# Side-chain changes in a nanobody modelled against acyl carrier protein

Target, acyl carrier protein from *Lysinibacillus*: MDNNIYEKILNILQEIRPDINFTSSEGLISNEILDSFDVITIISLIMEEFLIKIDVDDITPEYFDSVTNIVTLVQKNINHG

Starting nanobody (residues numbered sequentially along each chain): QVQLVESGGGLVQAGGSLRLSCVVSGSIFGDYIMGWYRQAPGKQRELVAAIFSDGTTEYVDSVKGRFTISKDNAKKTVYLQMNSLKPEDTADYFCNLLIFPEMVELVWGQGTQVTVSS

Structure prediction before any mutation:
Amino acid sequence: MDNNIYEKILNILQEIRPDINFTSSEGLISNEILDSFDVITIISLIMEEFLIKIDVDDITPEYFDSVTNIVTLVQKNINHG
Amino acid sequence: QVQLVESGGGLVQAGGSLRLSCVVSGSIFGDYIMGWYRQAPGKQRELVAAIFSDGTTEYVDSVKGRFTISKDNAKKTVYLQMNSLKPEDTADYFCNLLIFPEMVELVWGQGTQVTVSS
């Protein structure tokens, strides 16, 4: 369920960075809100949570720049796994 | 086919040291990131140190200067040397591996418990 995916990703992000309000934030990468350590953690946790593999070509700043884009990344890759 | 096995955890007094090992079985092709994560009860796993295939290392601020991640390619082993341990370092420690072929692959180990007593 799409709302279920959004909620799970939001929960993951809020646990990683409880200091950030992800429901109102844009430019997570382009405004340097998340660092490389955060992105590595996000990749590992979403792959575990959703039991997916991610196309290497999709590991881009654009996909991690908002919660919506991360949801899109996960949705795209659910059918690969 | 890649598997990770951690060892080296245990009980240690504050100020002490432990060296965790993560033995990799199987072959890795392409770029990768090895990470040490820790998880305290009721919390999400936290990445504490990472080593990249090119040898670059990164650390969370709370362990900088105390923990060192390193690798021995001949032994297919990644280490976490933990010095000046504090009670707040108490957690299950997990190694993981992200491999970047066409599809990203993720492997976790089973974990090793580190308990730091005051």

All structures and binding outcomes below came from calculation, not from experiment.

## 1. p.Val104Trp

Nanobody Val104, in CDR3, lay against target Met47, Ile54, Val56 and Ile59 and made a backbone-to-backbone hydrogen bond with Ile54. Tryptophan was predicted to impair binding severely relative to the starting design, which remained the current lead. The mutant could not be placed reliably on the target. The indole ring was probably too large for this hydrophobic site.

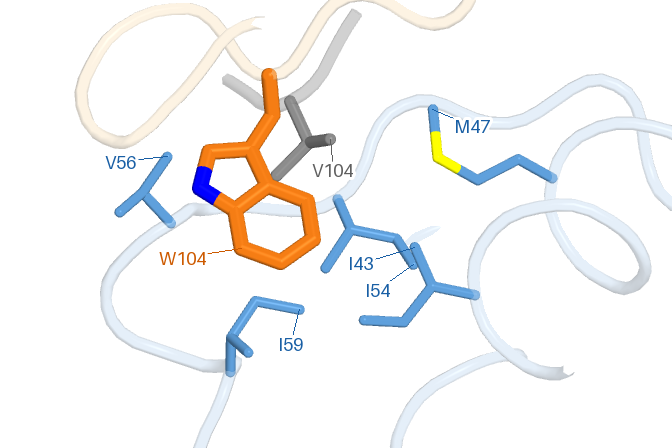
The p.Val104Trp mutant superposed on the earlier pose near target Met47, Ile54, Val56 and Ile59, with the old side chain gray, the new one orange and target residues blue. Dashes in these pictures mark polar contacts in a single prediction; some don't hold up in repeat predictions, and the text doesn't count them.

## 2. p.Ile33Leu

CDR1 residue Ile33 rested on target Ile40. With leucine, the nanobody was far less likely to bind, by the model, and the change was dropped. No dependable complex emerged. Because these isomers differ in branching rather than size, the contact may have required a particular shape.

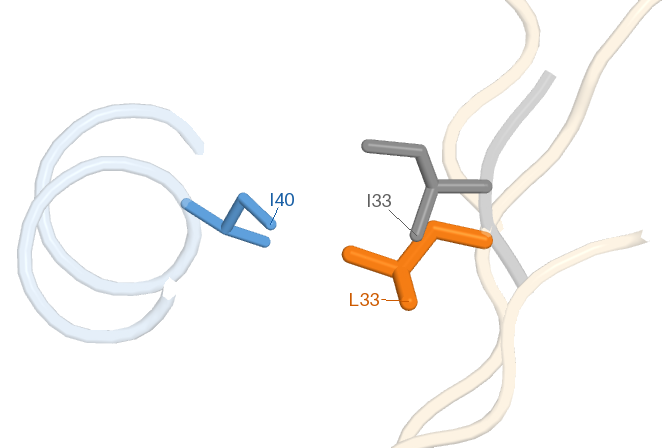
The p.Ile33Leu change beside target Ile40.

## 3. p.Leu98Pro and p.Phe100Tyr

In CDR3, Leu98 contacted target Ile43, and Phe100 contacted target Val56. The calculation strongly disfavored this pair, which was not kept. The binding orientation became uncertain. Proline constrains the backbone and tyrosine adds a polar hydroxyl, so either could have disturbed these nonpolar contacts.

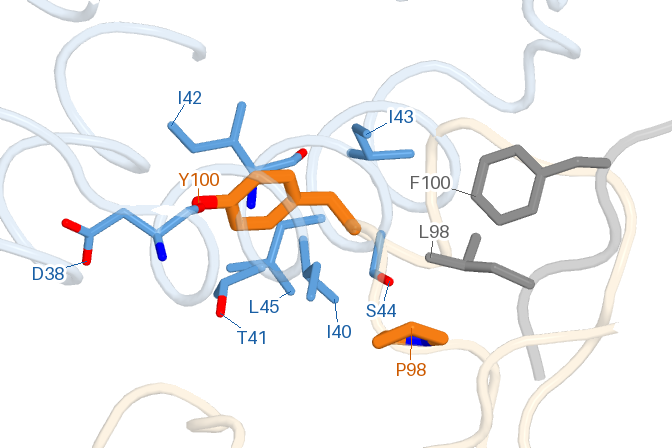
The p.Leu98Pro and p.Phe100Tyr mutant superposed on the earlier pose, with target residues including Ile40, Ile43 and Ser44.

## 4. p.Ile33Val and p.Phe100Tyr

This mutant shortened the side chain touching target Ile40 and added a hydroxyl to the ring touching target Val56. It was predicted to impair binding greatly and was set aside. Its position on the target was unresolved. Valine may have left a gap against Ile40, although the tyrosine could equally have been responsible.

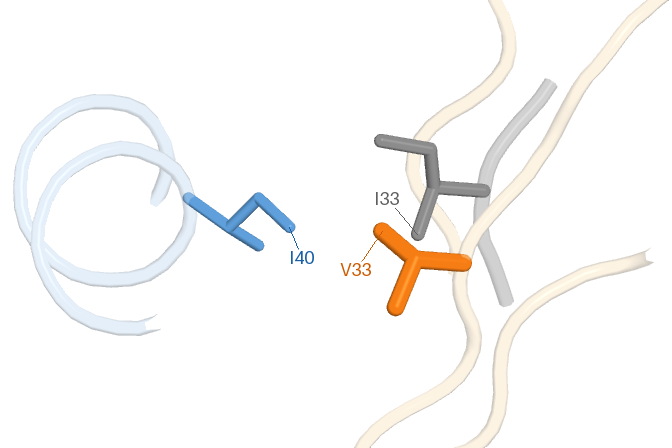
The p.Ile33Val change beside target Ile40.

## 5. p.Glu58Ser and p.Val104Met

CDR2 residue Glu58 hydrogen-bonded to target Ser36 and lay against Phe37, while Val104 occupied the target's Met47 site. Binding became much less likely, by the model, leaving the current lead in place. No trustworthy geometry was obtained. Serine may have been too short to reach Ser36, or methionine, like tryptophan, too long for the space around valine.

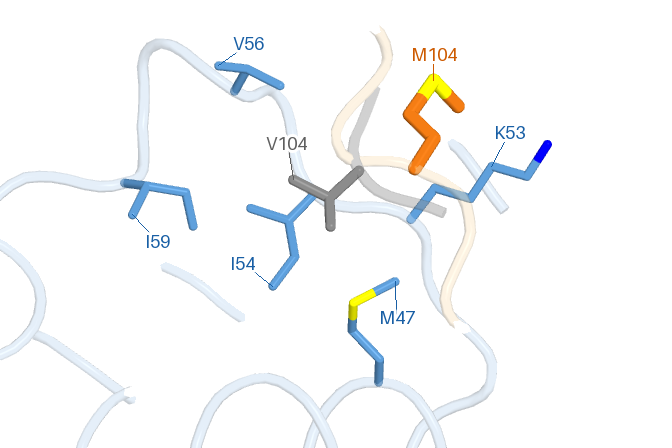
The p.Val104Met change superposed on the earlier pose near target Met47, Ile54, Val56 and Ile59.

## 6. p.Glu102Tyr

The backbone of CDR3 residue Glu102 hydrogen-bonded to that of target Val56. Tyrosine was heavily disfavored by the calculation and was discarded. The mutant had no well-defined placement. A backbone contact does not explain a side-chain preference, though altered loop shape or lost charge might have mattered.

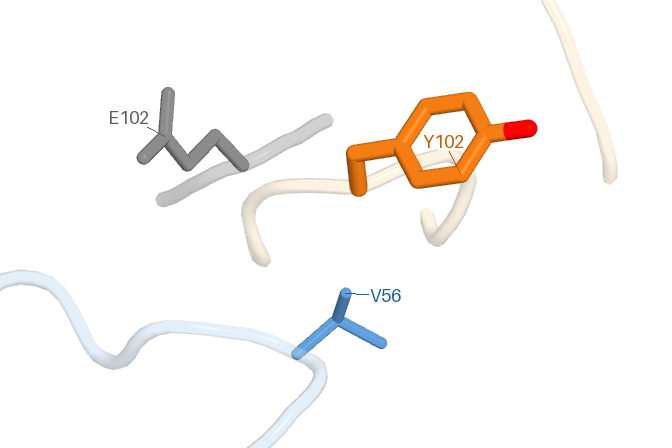
The p.Glu102Tyr change beside target Val56.

## 7. p.Leu98Glu and p.Phe100Tyr

These changes replaced the nanobody's nonpolar partners of target Ile43 and Val56. Together they were predicted to impair binding sharply, and neither was retained. The complex could not be modelled with confidence. Burying a carboxylate against Ile43 would be costly, but p.Phe100Tyr was shared with the similarly affected mutants 3 and 4 and remained a possible common cause.

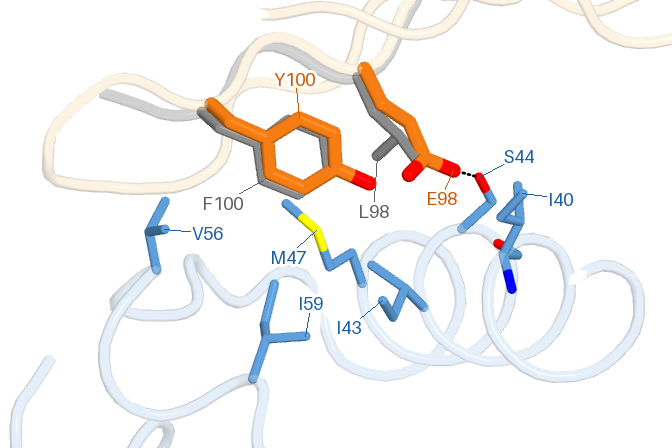
The p.Leu98Glu and p.Phe100Tyr changes near target Ile43, Met47 and Val56.

## 8. p.Phe29Ser and p.Gly30Ala

Neither Phe29 nor Gly30, both in CDR1, touched the target consistently. The pair was predicted to improve binding, and this mutant became the current lead. Ser29 and Ala30 also made no lasting contact, so the gain was presumably indirect, perhaps through the conformation of the loop carrying Ile33.

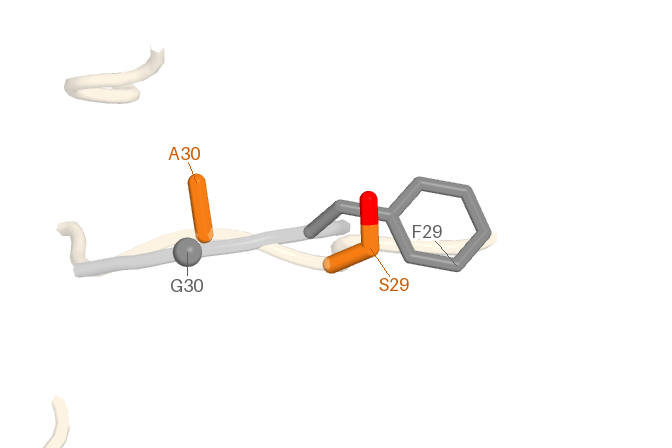
The p.Phe29Ser and p.Gly30Ala changes, with no target residue near enough to draw.

## 9. p.Phe52Trp

CDR2 residue Phe52 leaned on target Ile40. Tryptophan left predicted binding essentially unchanged, so phenylalanine stayed. Trp52 maintained the Ile40 contact, suggesting that there was room for a larger ring but little to gain from it.

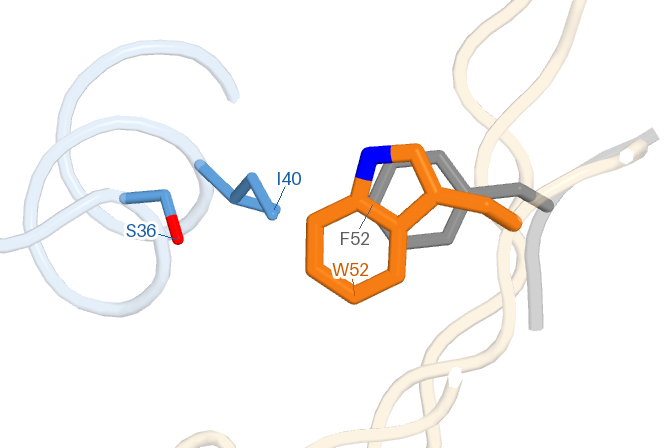
The p.Phe52Trp change near target Ser36 and Ile40.

## 10. p.Ile33Phe and p.Ala50Val

Ile33 met target Ile40, whereas CDR2 residue Ala50 only grazed target Phe37. By the model, this mutant was far less likely to bind than the current lead, and it went no further. It found no reliable orientation. Either enlargement could have crowded the interface, and the result was consistent with a strict shape requirement at position 33.

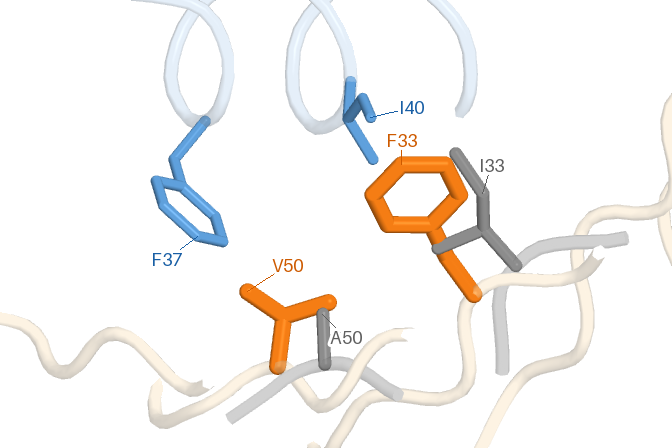
The p.Ile33Phe and p.Ala50Val changes near target Phe37 and Ile40.

## 11. p.Glu102Asn

Glu102 paired with target Val56 through its backbone. The calculation disfavored asparagine, and glutamate was retained. Asn102 preserved the hydrogen bond, so the contacts did not account for the decline. As with tyrosine, loss of charge or a shift in loop preference was possible.

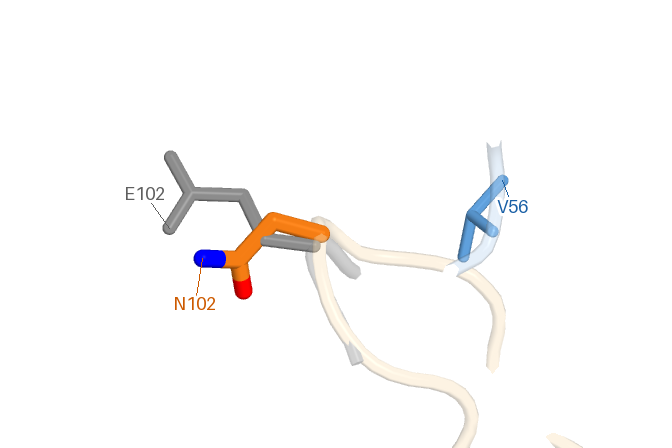
The p.Glu102Asn change beside target Val56.

## 12. p.Met34Val and p.Phe52Tyr

CDR1 residue Met34 had no persistent target contact, and Phe52 lay on target Ile40. This mutant was more likely to bind, by the model, and took over as the current lead. Val34 stayed clear of the target, while Tyr52 only brushed Ile40. No added contact at either position explained the gain, which could not be assigned to one change.

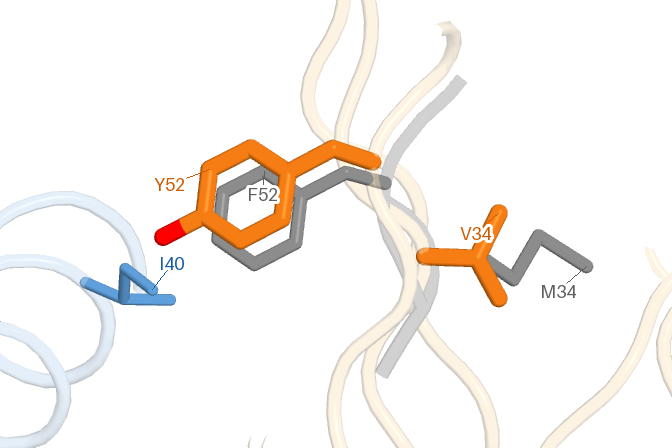
The p.Phe52Tyr and p.Met34Val changes, shown with target Ile40.

## 13. p.Glu102Leu and p.Leu106Ser

Glu102 bonded to the backbone of target Val56, and CDR3 residue Leu106 spanned target Ser44, Met47 and Glu48. The combination was predicted to impair binding drastically and was not adopted. Its placement was indeterminate. Serine would cover less of the target helix, but replacing Glu102 alone had already been disfavored.

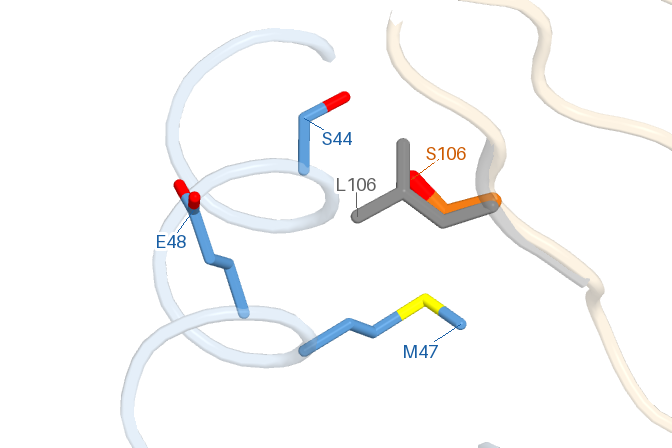
The p.Leu106Ser change near target Ser44, Met47 and Glu48.

## 14. p.Leu98Ser and p.Leu106Asn

These nanobody leucines covered adjacent parts of one target helix, Leu98 at Ile43 and Leu106 at Ser44, Met47 and Glu48. The calculation weighed heavily against the mutant, and both leucines stayed. No credible complex resulted. The polar replacements probably removed hydrophobic packing, although their effects could not be separated.

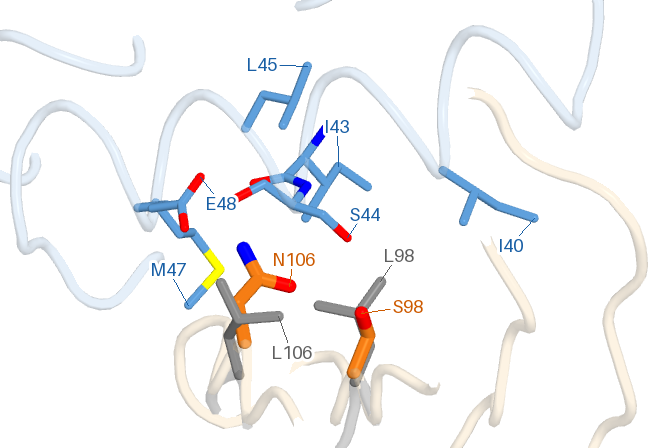
The p.Leu98Ser and p.Leu106Asn mutant superposed on the earlier pose near target Ile43, Ser44, Met47 and Glu48.

## 15. p.Pro101Gly

Pro101, in CDR3, made only marginal contact with target Val56. Glycine was favored by the calculation and was carried into the current lead. The contact remained marginal. Removing the proline ring may have let the neighboring residues settle more easily against the target.

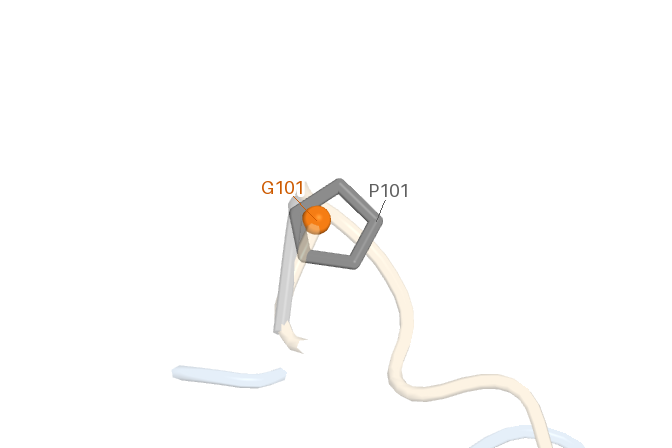
The p.Pro101Gly change, with no target residue near enough to draw.

## 16. p.Glu58Met and p.Leu98Val

Glu58 hydrogen-bonded to target Ser36 and touched Phe37, while Leu98 contacted target Ile43. This mutant was much less likely to bind, by the model, and the current lead stood. Met58 lay against Ser36 and Phe37 without the hydrogen bond, and Val98 lost Ile43, merely skimming target Ser44. Either loss could have contributed.

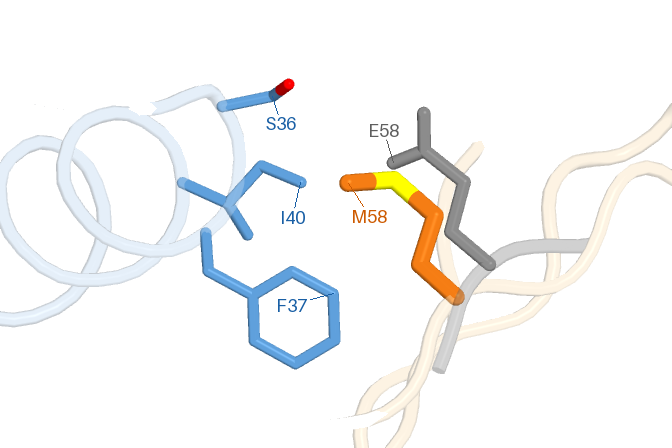
The p.Glu58Met change near target Ser36, Phe37 and Ile40.

## Final design and preferences of the target

The best design was mutant 15, carrying p.Phe29Ser, p.Gly30Ala, p.Met34Val, p.Phe52Tyr and p.Pro101Gly. It was predicted to bind far better than the starting nanobody, with a confidently modelled interface.

Final sequence: QVQLVESGGGLVQAGGSLRLSCVVSGSISADYIVGWYRQAPGKQRELVAAIYSDGTTEYVDSVKGRFTISKDNAKKTVYLQMNSLKPEDTADYFCNLLIFGEMVELVWGQGTQVTVSS

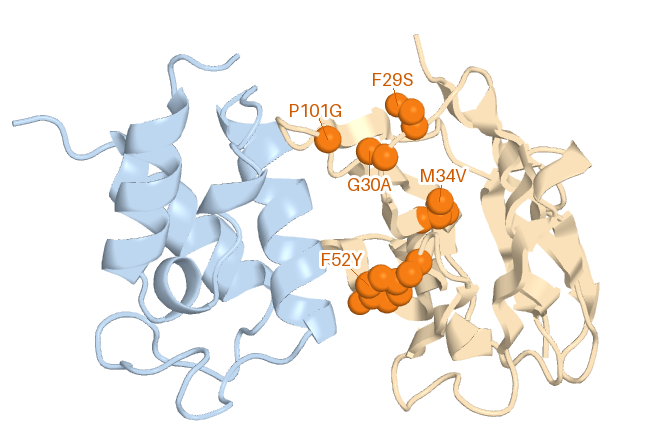
The final complex, with the target pale blue, the nanobody pale orange and side chains differing from the start as orange spheres.

The predictions favored closely fitted nonpolar side chains on the target's hydrophobic surface. Nanobody Ile33 and Leu47 covered target Ile40, Leu47 and Val60 met Phe37, Leu98 met Ile43, and Phe100 met Val56. Compact Val104 and nearby Leu106 shared target Met47, while the backbones of nanobody Glu102 and Val104 paired with target Val56 and Ile54.

Polar groups complemented this packing. Nanobody Glu58 hydrogen-bonded to target Ser36, Tyr37 and Asn96 to target Ser44, and Gln44 to the target Glu15 backbone. Target Glu48 formed a salt bridge with nanobody Arg45 and a hydrogen bond with Trp108. Of these nanobody residues, only Glu58 was varied.

The calculations argued against reshaping Ile33, enlarging Val104 or replacing Glu102. Changes at nanobody positions 50, 58, 98, 100 and 106 were also disfavored, though only in combinations. They favored keeping the central contacts while adjusting loop residues at or beyond the interface edge, with small side chains at 29, 30 and 101, and valine at 34 together with tyrosine at 52.